# Mutations in a minibinder against a bacterial DUF1349 domain-containing protein

Target sequence: MHWLNEPPCWRTDGNTLHVTTGEKTDFWRETHYGFIRDGGHLYFERAGGDFTAEVTVAGSYQTLYDQAGLMLRIDERNWIKAGLEFVGGKRLLSCVVTREASDWSIVSGFDAPEVLTIRLTRQGTAARVEWTSGHGAAFETFRLAYFPLSDEALIGPMCCSPQRAGFQVRFDGFNIEPSAVDEFDD

Starting binder, 63 residues: MYTPEELANLDADQYMDLQIAFTEEFMKLAAEAGVPKSAGELEYMGAQAFDRAYFQFKRDYLQ

The two are predicted to dock like this:
């Protein structure tokens, strides 16, 4: 595991990653604002072919756009970040698909549980993002997107705080399975 | 202080600084007026209001 944009404070404790974010950290390209931010935090492994990654995440959401989840990344112009984002005082399911420019979606009227598992499956030119509250609950899809083929991609826990520093995030049980998850919960 | 040209050409850090400043003032005024919305709702409302006003300004300036 390696960092893209190492946070000012982080540690591992077994299969748990603790992060405190840096100032005005984000991943965004162009859309609406006309600027590019590539200073978000990504703790990654390299993976090729089809795979499924998942992580359980909790965070101290308090400021607009505090966010944490998973990132799938080929390069600075081609990535997906997905998980929870603090908008309007709620933790909303959020996904940004970036292919040169960013495409943002959120699930309105949803306030996620404090602890949530995010799963990202890459299968061919498809990336599927799912969530569950855990405790035996089935995974539910909240994004399916086109994503270009590559021999290798970066995959791992991601967090940002675009309007502050000091967003505290805990990631538990990050894992990668080398084959796509069967569609047993769609 | 920004000139109109500087305001129309903010970088990412400048944009976020202005959005935060606008939003904080909006939240303060709304709370003082007794608007029945949570701090988080007002925060997002303020950010959206700034975005709308800023990009209207930028569009008009660059025409």
């Amino acid at each position: 595991m390696h960092w893209l944009n190492e946070p000012p404070c982080w540690r591992t404790d077994g299969n748990t990653l603790h992060v405190t974010t840096g100032e005005k950290t984000d991943f965004w390209r162009e859309t609406h604002y006309g600027f590019i931010r590539d200073g978000g935090h990504l703790y990654f492994e390299r993976a090729g072919g089809d795979f499924t990654a998942e992580v359980t995440v909790a965070g101290s959401y308090q400021t607009l756009y505090d966010q944490a989840g998973l990132m799938l990344r080929i390069d600075e112009r081609n990535w997906i970040k997905a998980g929870l984002e603090f908008v309007g005082g709620k933790r909303l399911l959020s996904c940004v698909v970036t292919r040169e420019a960013s495409d943002w979606s959120i699930v309105s009227g949803f306030d996620a549980p404090e602890v949530l598992t995010i799963r990202l499956t890459r299968q061919g030119t498809a990336a599927r993002v799912e969530w569950t509250s855990g405790h035996g609950a089935a995974f539910e899809t909240f994004r399916l997107a086109y994503f270009p083929l590559s021999d290798e991609a970066l995959i791992g826990p991601m967090c940002c705080s675009p309007q502050r520093a000091g967003f505290q995030v805990r990631f538990d049980g990050f894992n990668i399975e080398p084959s796509a998850v069967d569609e047993f919960d769609d | 202080m920004y000139t109109p040209e500087e305001l129309a050409n903010l970088d990412a850090d400048q944009y976020m600084d202005l959005q935060i400043a606008f939003t904080e003032e909006f939240m303060k005024l709304a709370a003082e007026a007794g608007v029945p919305k949570s701090a988080g709702e007002l925060e997002y409302m303020g950010a959206q209001a700034f975005d709308r006003a800023y990009f209207q300004f930028k569009r008009d300036y660059l025409q």

The site consisted mostly of target loops. On binder helix 2, Ala12 lay against target Phe35 and Arg37, Tyr15 against Tyr33 and Phe35, and Met16 against Pro162 and Gln163. Binder Asp13 and Asp17 formed salt bridges with target Arg37 and Lys24, respectively, while Gln19 and Ile20 met target Gln163.

On helix 3, Glu43 hydrogen-bonded to the backbone of target Leu64, and Tyr44 rested on Leu64, Val87 and Gly88. Binder Asp51 hydrogen-bonded to target Tyr33, and Phe55 leaned on target His32 and Tyr33.

All structures and binding changes were computed from modelled interfaces, not measured. Every mutation was in the binder, and each design was made from the running best.

## Design 1: leucine 29 to arginine, phenylalanine 55 to arginine

With these mutations, the binder was predicted to bind more tightly than the starting design. Arg55 gave up the phenylalanine's contact with target Tyr33 but stayed against His32 and added a hydrogen bond to it. Elsewhere, binder Tyr44 lost target Gly88. Position 29 had no consistent target contact before or after, so a polar partner for His32 was a plausible, though unisolated, source of the gain. Both mutations were carried forward.

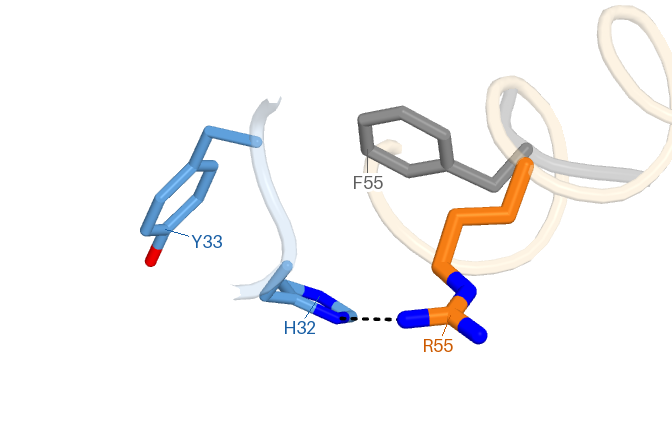
Phenylalanine 55 to arginine beside target His32 and Tyr33, with the old side chain gray, the new one orange and target residues blue. Throughout, dashed lines are the polar contacts of just the one model drawn; a bond that most other predictions lack is treated as absent in the text.

## Design 2: glycine 40 to leucine, tyrosine 44 to leucine

Predicted binding deteriorated sharply versus the running best, and the binder could not be placed reliably. Gly40 had grazed target Gly88 and Gly89, while Tyr44 had covered Leu64 and Val87. Leucine may have crowded the glycine loop or substituted poorly for the broad ring.

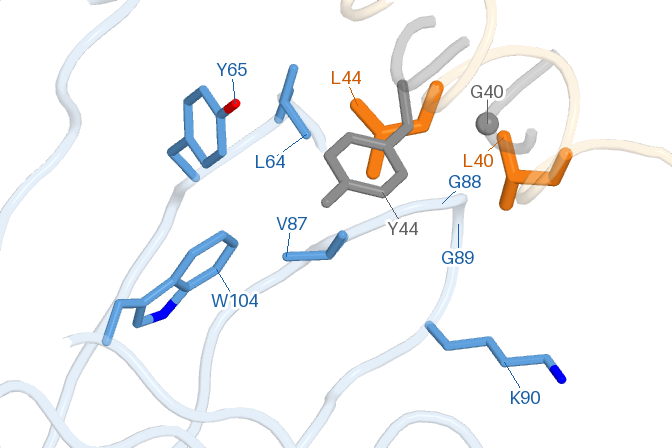
Glycine 40 and tyrosine 44 to leucine, overlaid on the earlier pose near target Leu64, Val87, Gly88 and Gly89.

## Design 3: tyrosine 44 to alanine, aspartate 51 to asparagine

This pair greatly underperformed the running best in the predictions, yielding no dependable complex. Alanine removed the ring that had met target Leu64 and Val87, and asparagine neutralized a side chain that by then lay against target His32. Lost hydrophobic packing was one likely cause.

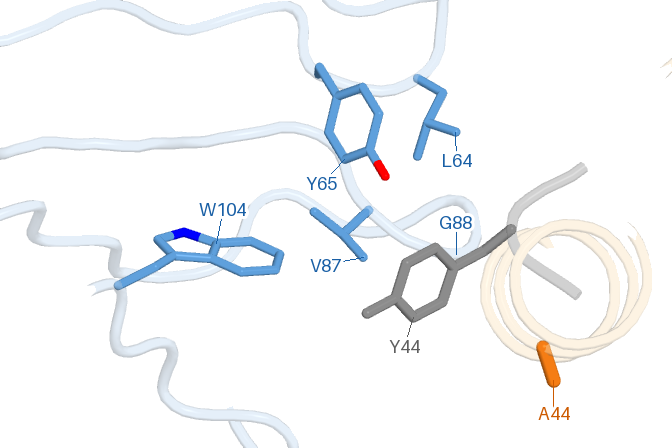
Tyrosine 44 to alanine, overlaid on the earlier pose near target Leu64 and Val87.

## Design 4: alanine 12 to methionine, glutamate 41 to glutamine

These mutations appeared to leave predicted affinity far lower. Met12 kept the alanine's contacts with target Phe35 and Arg37 and added Ile36, while Gln41 skimmed Gly88 and Gly89 as glutamate had. The contacts did not explain the loss.

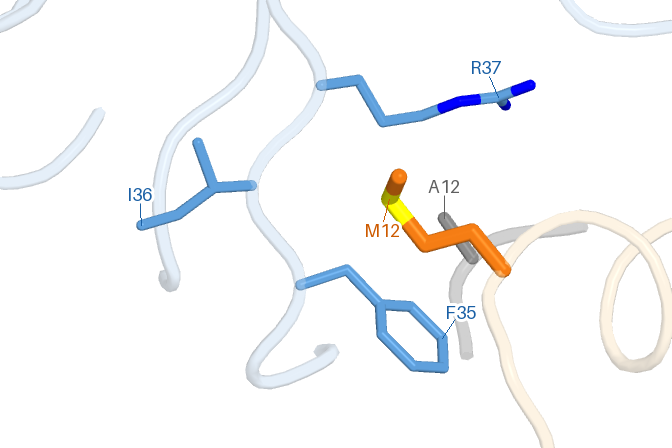
Alanine 12 to methionine beside target Phe35, Ile36 and Arg37.

## Design 5: glycine 40 to proline, glutamate 41 to aspartate

Modelled target engagement was greatly reduced relative to the running best. Both original residues had brushed target Gly88 and Gly89; Pro40 made no lasting contact, and Asp41 brushed only Gly88. Such marginal contacts hardly accounted for the drop, although proline may have constrained the helix 3 backbone unfavorably.

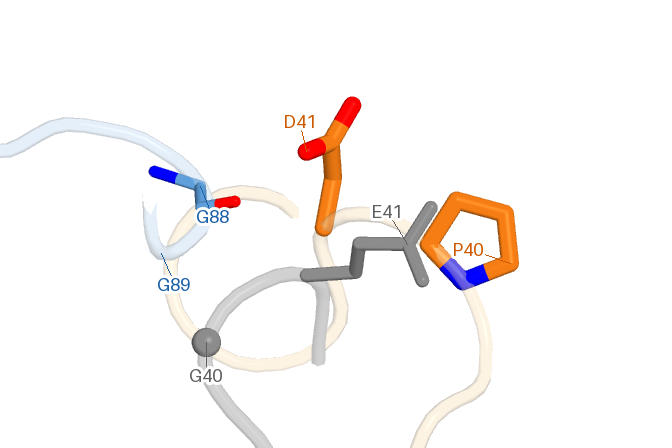
Glycine 40 to proline and glutamate 41 to aspartate beside target Gly88 and Gly89.

## Design 6: aspartate 17 to glutamate, glutamate 43 to glutamine

Once these mutations were introduced, the predicted interaction weakened greatly. The longer Glu17 lost the salt bridge to target Lys24, whereas Gln43 kept both the packing and the backbone hydrogen bond at target Leu64. The lost bridge, the lost charge at position 43, or their combination could have been responsible.

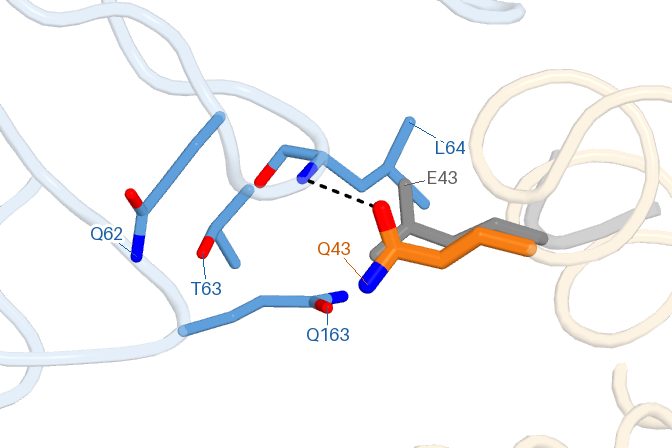
Glutamate 43 to glutamine beside target Thr63, Leu64 and Gln163.

## Design 7: glycine 40 to proline, glycine 46 to alanine

With both glycines replaced, the binder was expected to bind far more loosely. Pro40 now rested on target Phe86 and Gly89, and position 46 still had no stable contact. Binder Tyr44 regained target Gly88 and Asp51 hydrogen-bonded to His32, but Gln19 lost its hydrogen bond to target Gln163. The added contacts apparently did not offset that loss or a possible backbone strain.

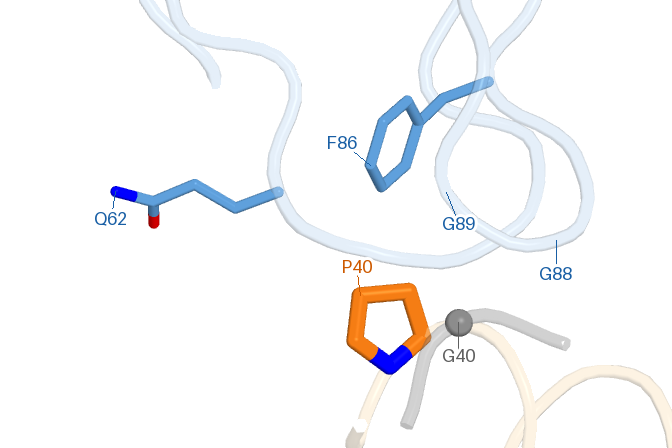
Glycine 40 to proline beside target Phe86, Gly88 and Gly89.

## Design 8: glutamate 43 to lysine, alanine 47 to glutamate

Computed binding fell steeply versus the running best, and the binder's placement became uncertain. Lysine reversed the charge of the residue bonded to target Leu64. Glutamate put a charge where Ala47 had lightly touched target Leu64 and Tyr65, a largely nonpolar surface that probably suited it poorly.

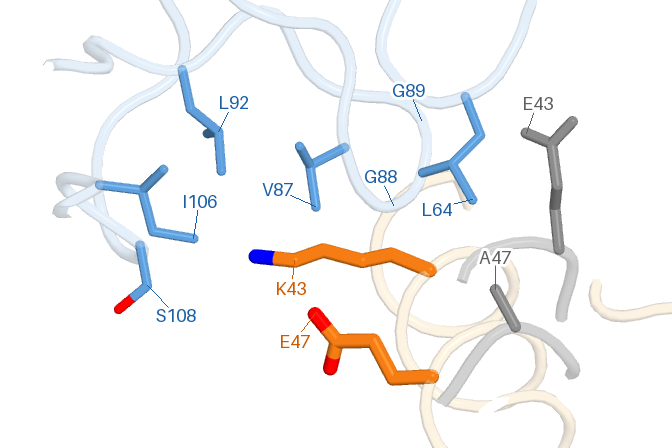
Glutamate 43 to lysine and alanine 47 to glutamate, overlaid on the earlier pose near target Leu64 and Val87.

## Design 9: glutamine 19 to methionine, tyrosine 44 to phenylalanine

This design trailed the running best by a wide predicted margin and gave no trustworthy pose. Methionine lacked the amide that had hydrogen-bonded to target Gln163. Phenylalanine preserved the ring that had covered target Leu64 and Val87, but not its hydroxyl. Either polar group may have mattered.

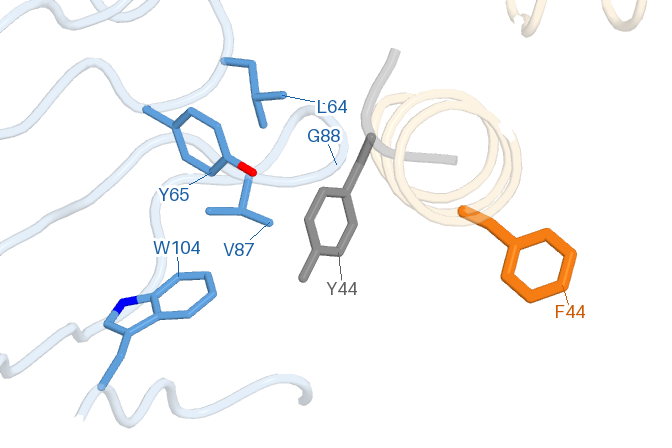
Tyrosine 44 to phenylalanine, overlaid on the earlier pose near target Leu64, Tyr65 and Val87.

## Design 10: aspartate 13 to phenylalanine, glutamate 43 to arginine

The pair seemed to leave modelled affinity much lower, with no convincing bound arrangement. It removed the carboxylates that had engaged target Arg37 and the Leu64 backbone. Neither replacement could accept hydrogen bonds as a carboxylate does, which may explain the result.

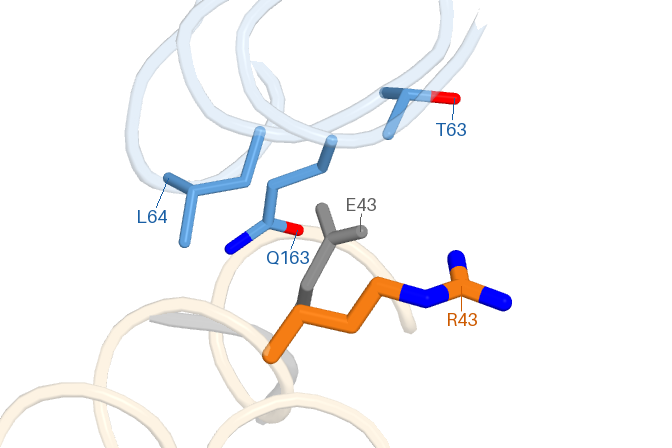
Glutamate 43 to arginine, overlaid on the earlier pose near target Thr63, Leu64 and Gln163.

## Design 11: isoleucine 20 to asparagine, alanine 47 to isoleucine

Predicted engagement dropped far below that of the running best, and the interface was left undefined. Asparagine offered less nonpolar surface where Ile20 had met target Gln163, and branched isoleucine may have been too bulky beside target Leu64 and Tyr65.

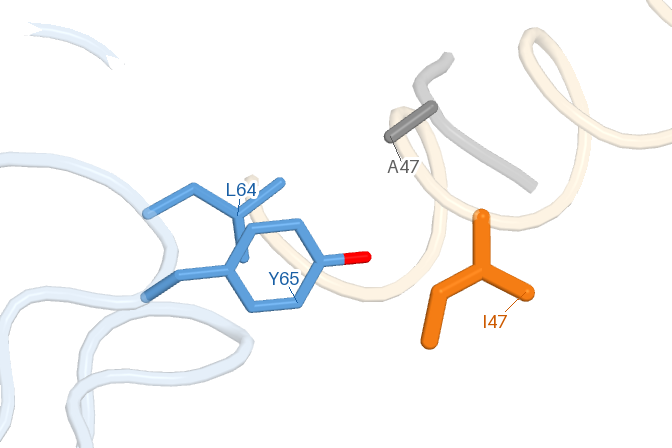
Alanine 47 to isoleucine, overlaid on the earlier pose near target Leu64 and Tyr65.

## Design 12: aspartate 13 to tyrosine, aspartate 17 to isoleucine

Once both aspartates were replaced, the computed interaction weakened severely, and no reliable pose emerged. Neither new residue could form the earlier salt bridges to target Arg37 and Lys24, suggesting that this basic patch needed at least one acidic partner.

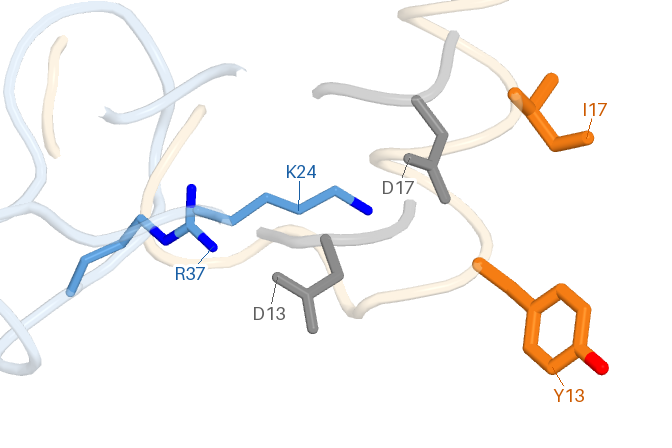
Aspartate 13 to tyrosine and aspartate 17 to isoleucine, overlaid on the earlier pose near target Lys24 and Arg37.

## Design 13: alanine 12 to phenylalanine, aspartate 17 to glutamate

With this pair, the binder was predicted to bind more tightly than the running best. Phe12 retained target Phe35 and Arg37 and also reached Lys24, Asp26 and Pro162. Glu17 gave up the salt bridge and only grazed Lys24, against which binder Met16 now rested. Because Glu17 had also appeared in the much poorer design 6, the ring's broader packing was the likelier benefit, although neither mutation was tested alone. Both were carried forward.

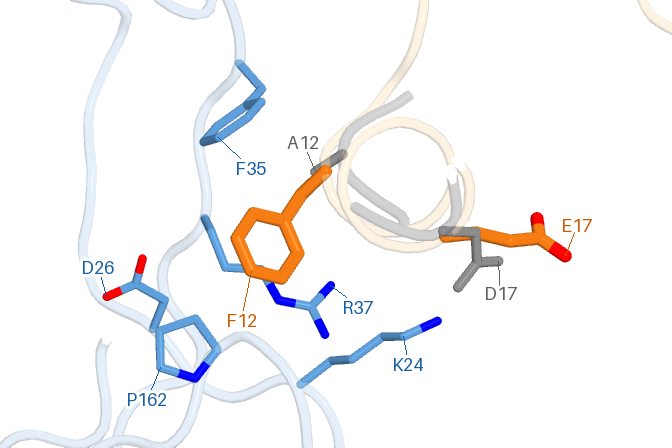
Alanine 12 to phenylalanine and aspartate 17 to glutamate beside target Lys24, Asp26, Phe35, Arg37 and Pro162.

## Design 14: glutamate 17 to glutamine, glutamate 41 to aspartate

Predicted binding deteriorated greatly versus the new running best, and the binder adopted a different pose. Gln17 lost the light contact with target Lys24, and Asp41 brushed Arg37 instead of Gly88 and Gly89. The faint original contacts did not explain this rearrangement.

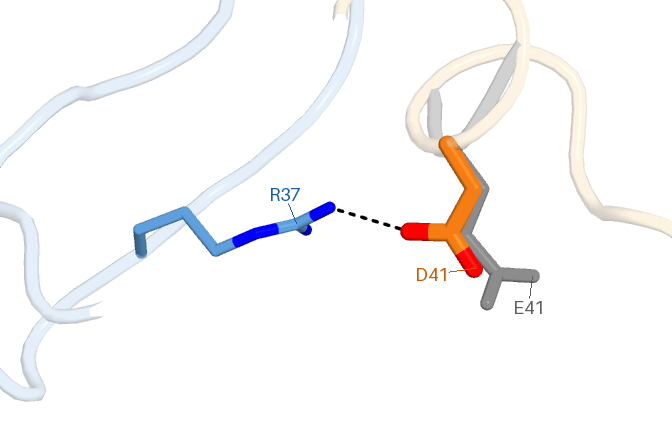
Glutamate 41 to aspartate near target Arg37, with the old binder overlaid on the new pose.

## Design 15: glutamate 43 to isoleucine, arginine 55 to alanine

These mutations fell far short of the running best in predicted binding, leaving the binder's position unresolved. They removed the side chains that had hydrogen-bonded to target Leu64 and His32, plausibly loosening helix 3 at widely separated points.

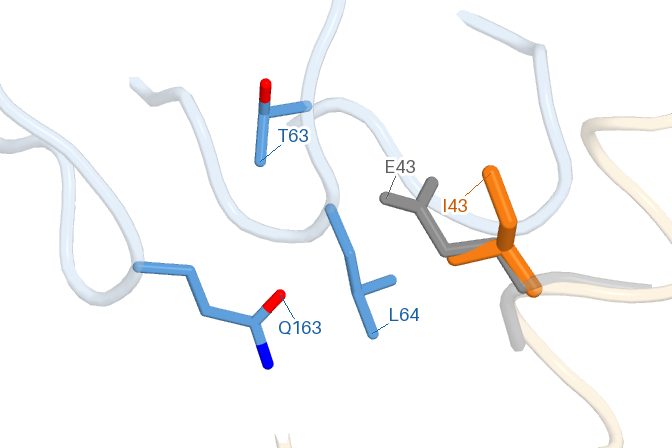
Glutamate 43 to isoleucine, overlaid on the earlier pose near target Thr63, Leu64 and Gln163.

## Design 16: aspartate 13 to arginine, glutamate 17 to arginine

The double mutation appeared to leave computed affinity far lower, without a credible complex. Asp13 had paired with target Arg37, and Glu17 had sat near Lys24, so these basic target residues probably repelled the new arginines.

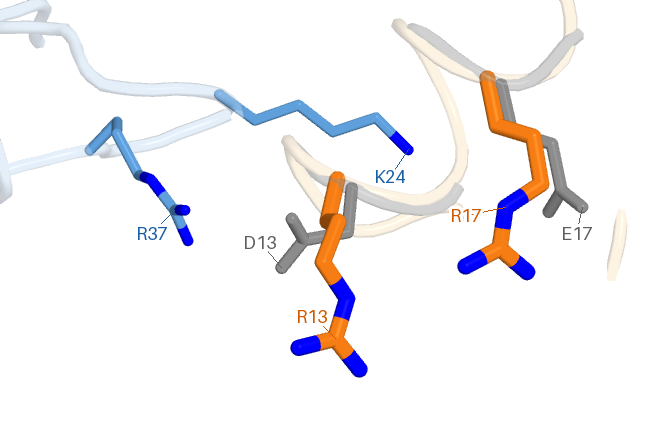
Aspartate 13 and glutamate 17 to arginine, overlaid on the earlier pose near target Lys24 and Arg37.

## The final design and the target's preferences

Design 13 was the best overall, with predicted binding far better than at the start. It carried Phe12, Glu17, Arg29 and Arg55.

Final sequence: MYTPEELANLDFDQYMELQIAFTEEFMKRAAEAGVPKSAGELEYMGAQAFDRAYRQFKRDYLQ

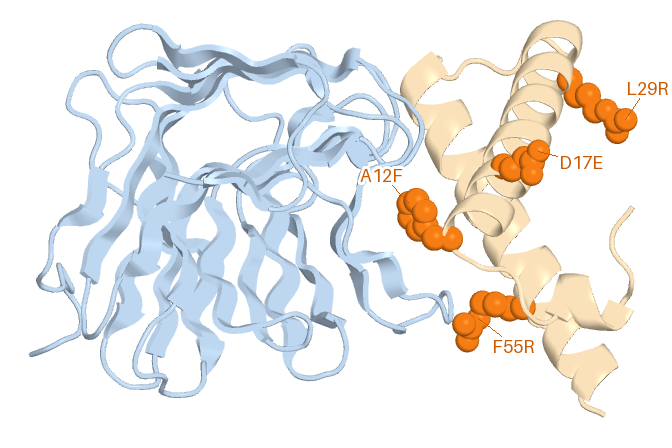
The final complex, with the target pale blue, the binder pale orange and side chains differing from the start as orange spheres.

On binder helix 2, the predictions favored an aromatic ring at position 12, spanning target Phe35, Arg37 and Pro162, and an acid at 13 to pair with Arg37. Binder Tyr15, Met16 and Ile20 supplied further packing, and an amide at 19 hydrogen-bonded to target Gln163. The salt bridge from position 17 was dispensable when Phe12 was present.

On helix 3, they favored glutamate at 43 for the target Leu64 backbone, tyrosine at 44 over Leu64 and Val87, and arginine at 55 as a hydrogen-bonding partner for His32.

Because mutations came in pairs, individual preferences remained inferences. Within that limit, the predictions argued against positive charges facing target Lys24 and Arg37, leucine or proline at binder position 40, larger residues at 47, and replacing binder Glu41, Glu43 or Tyr44, even conservatively.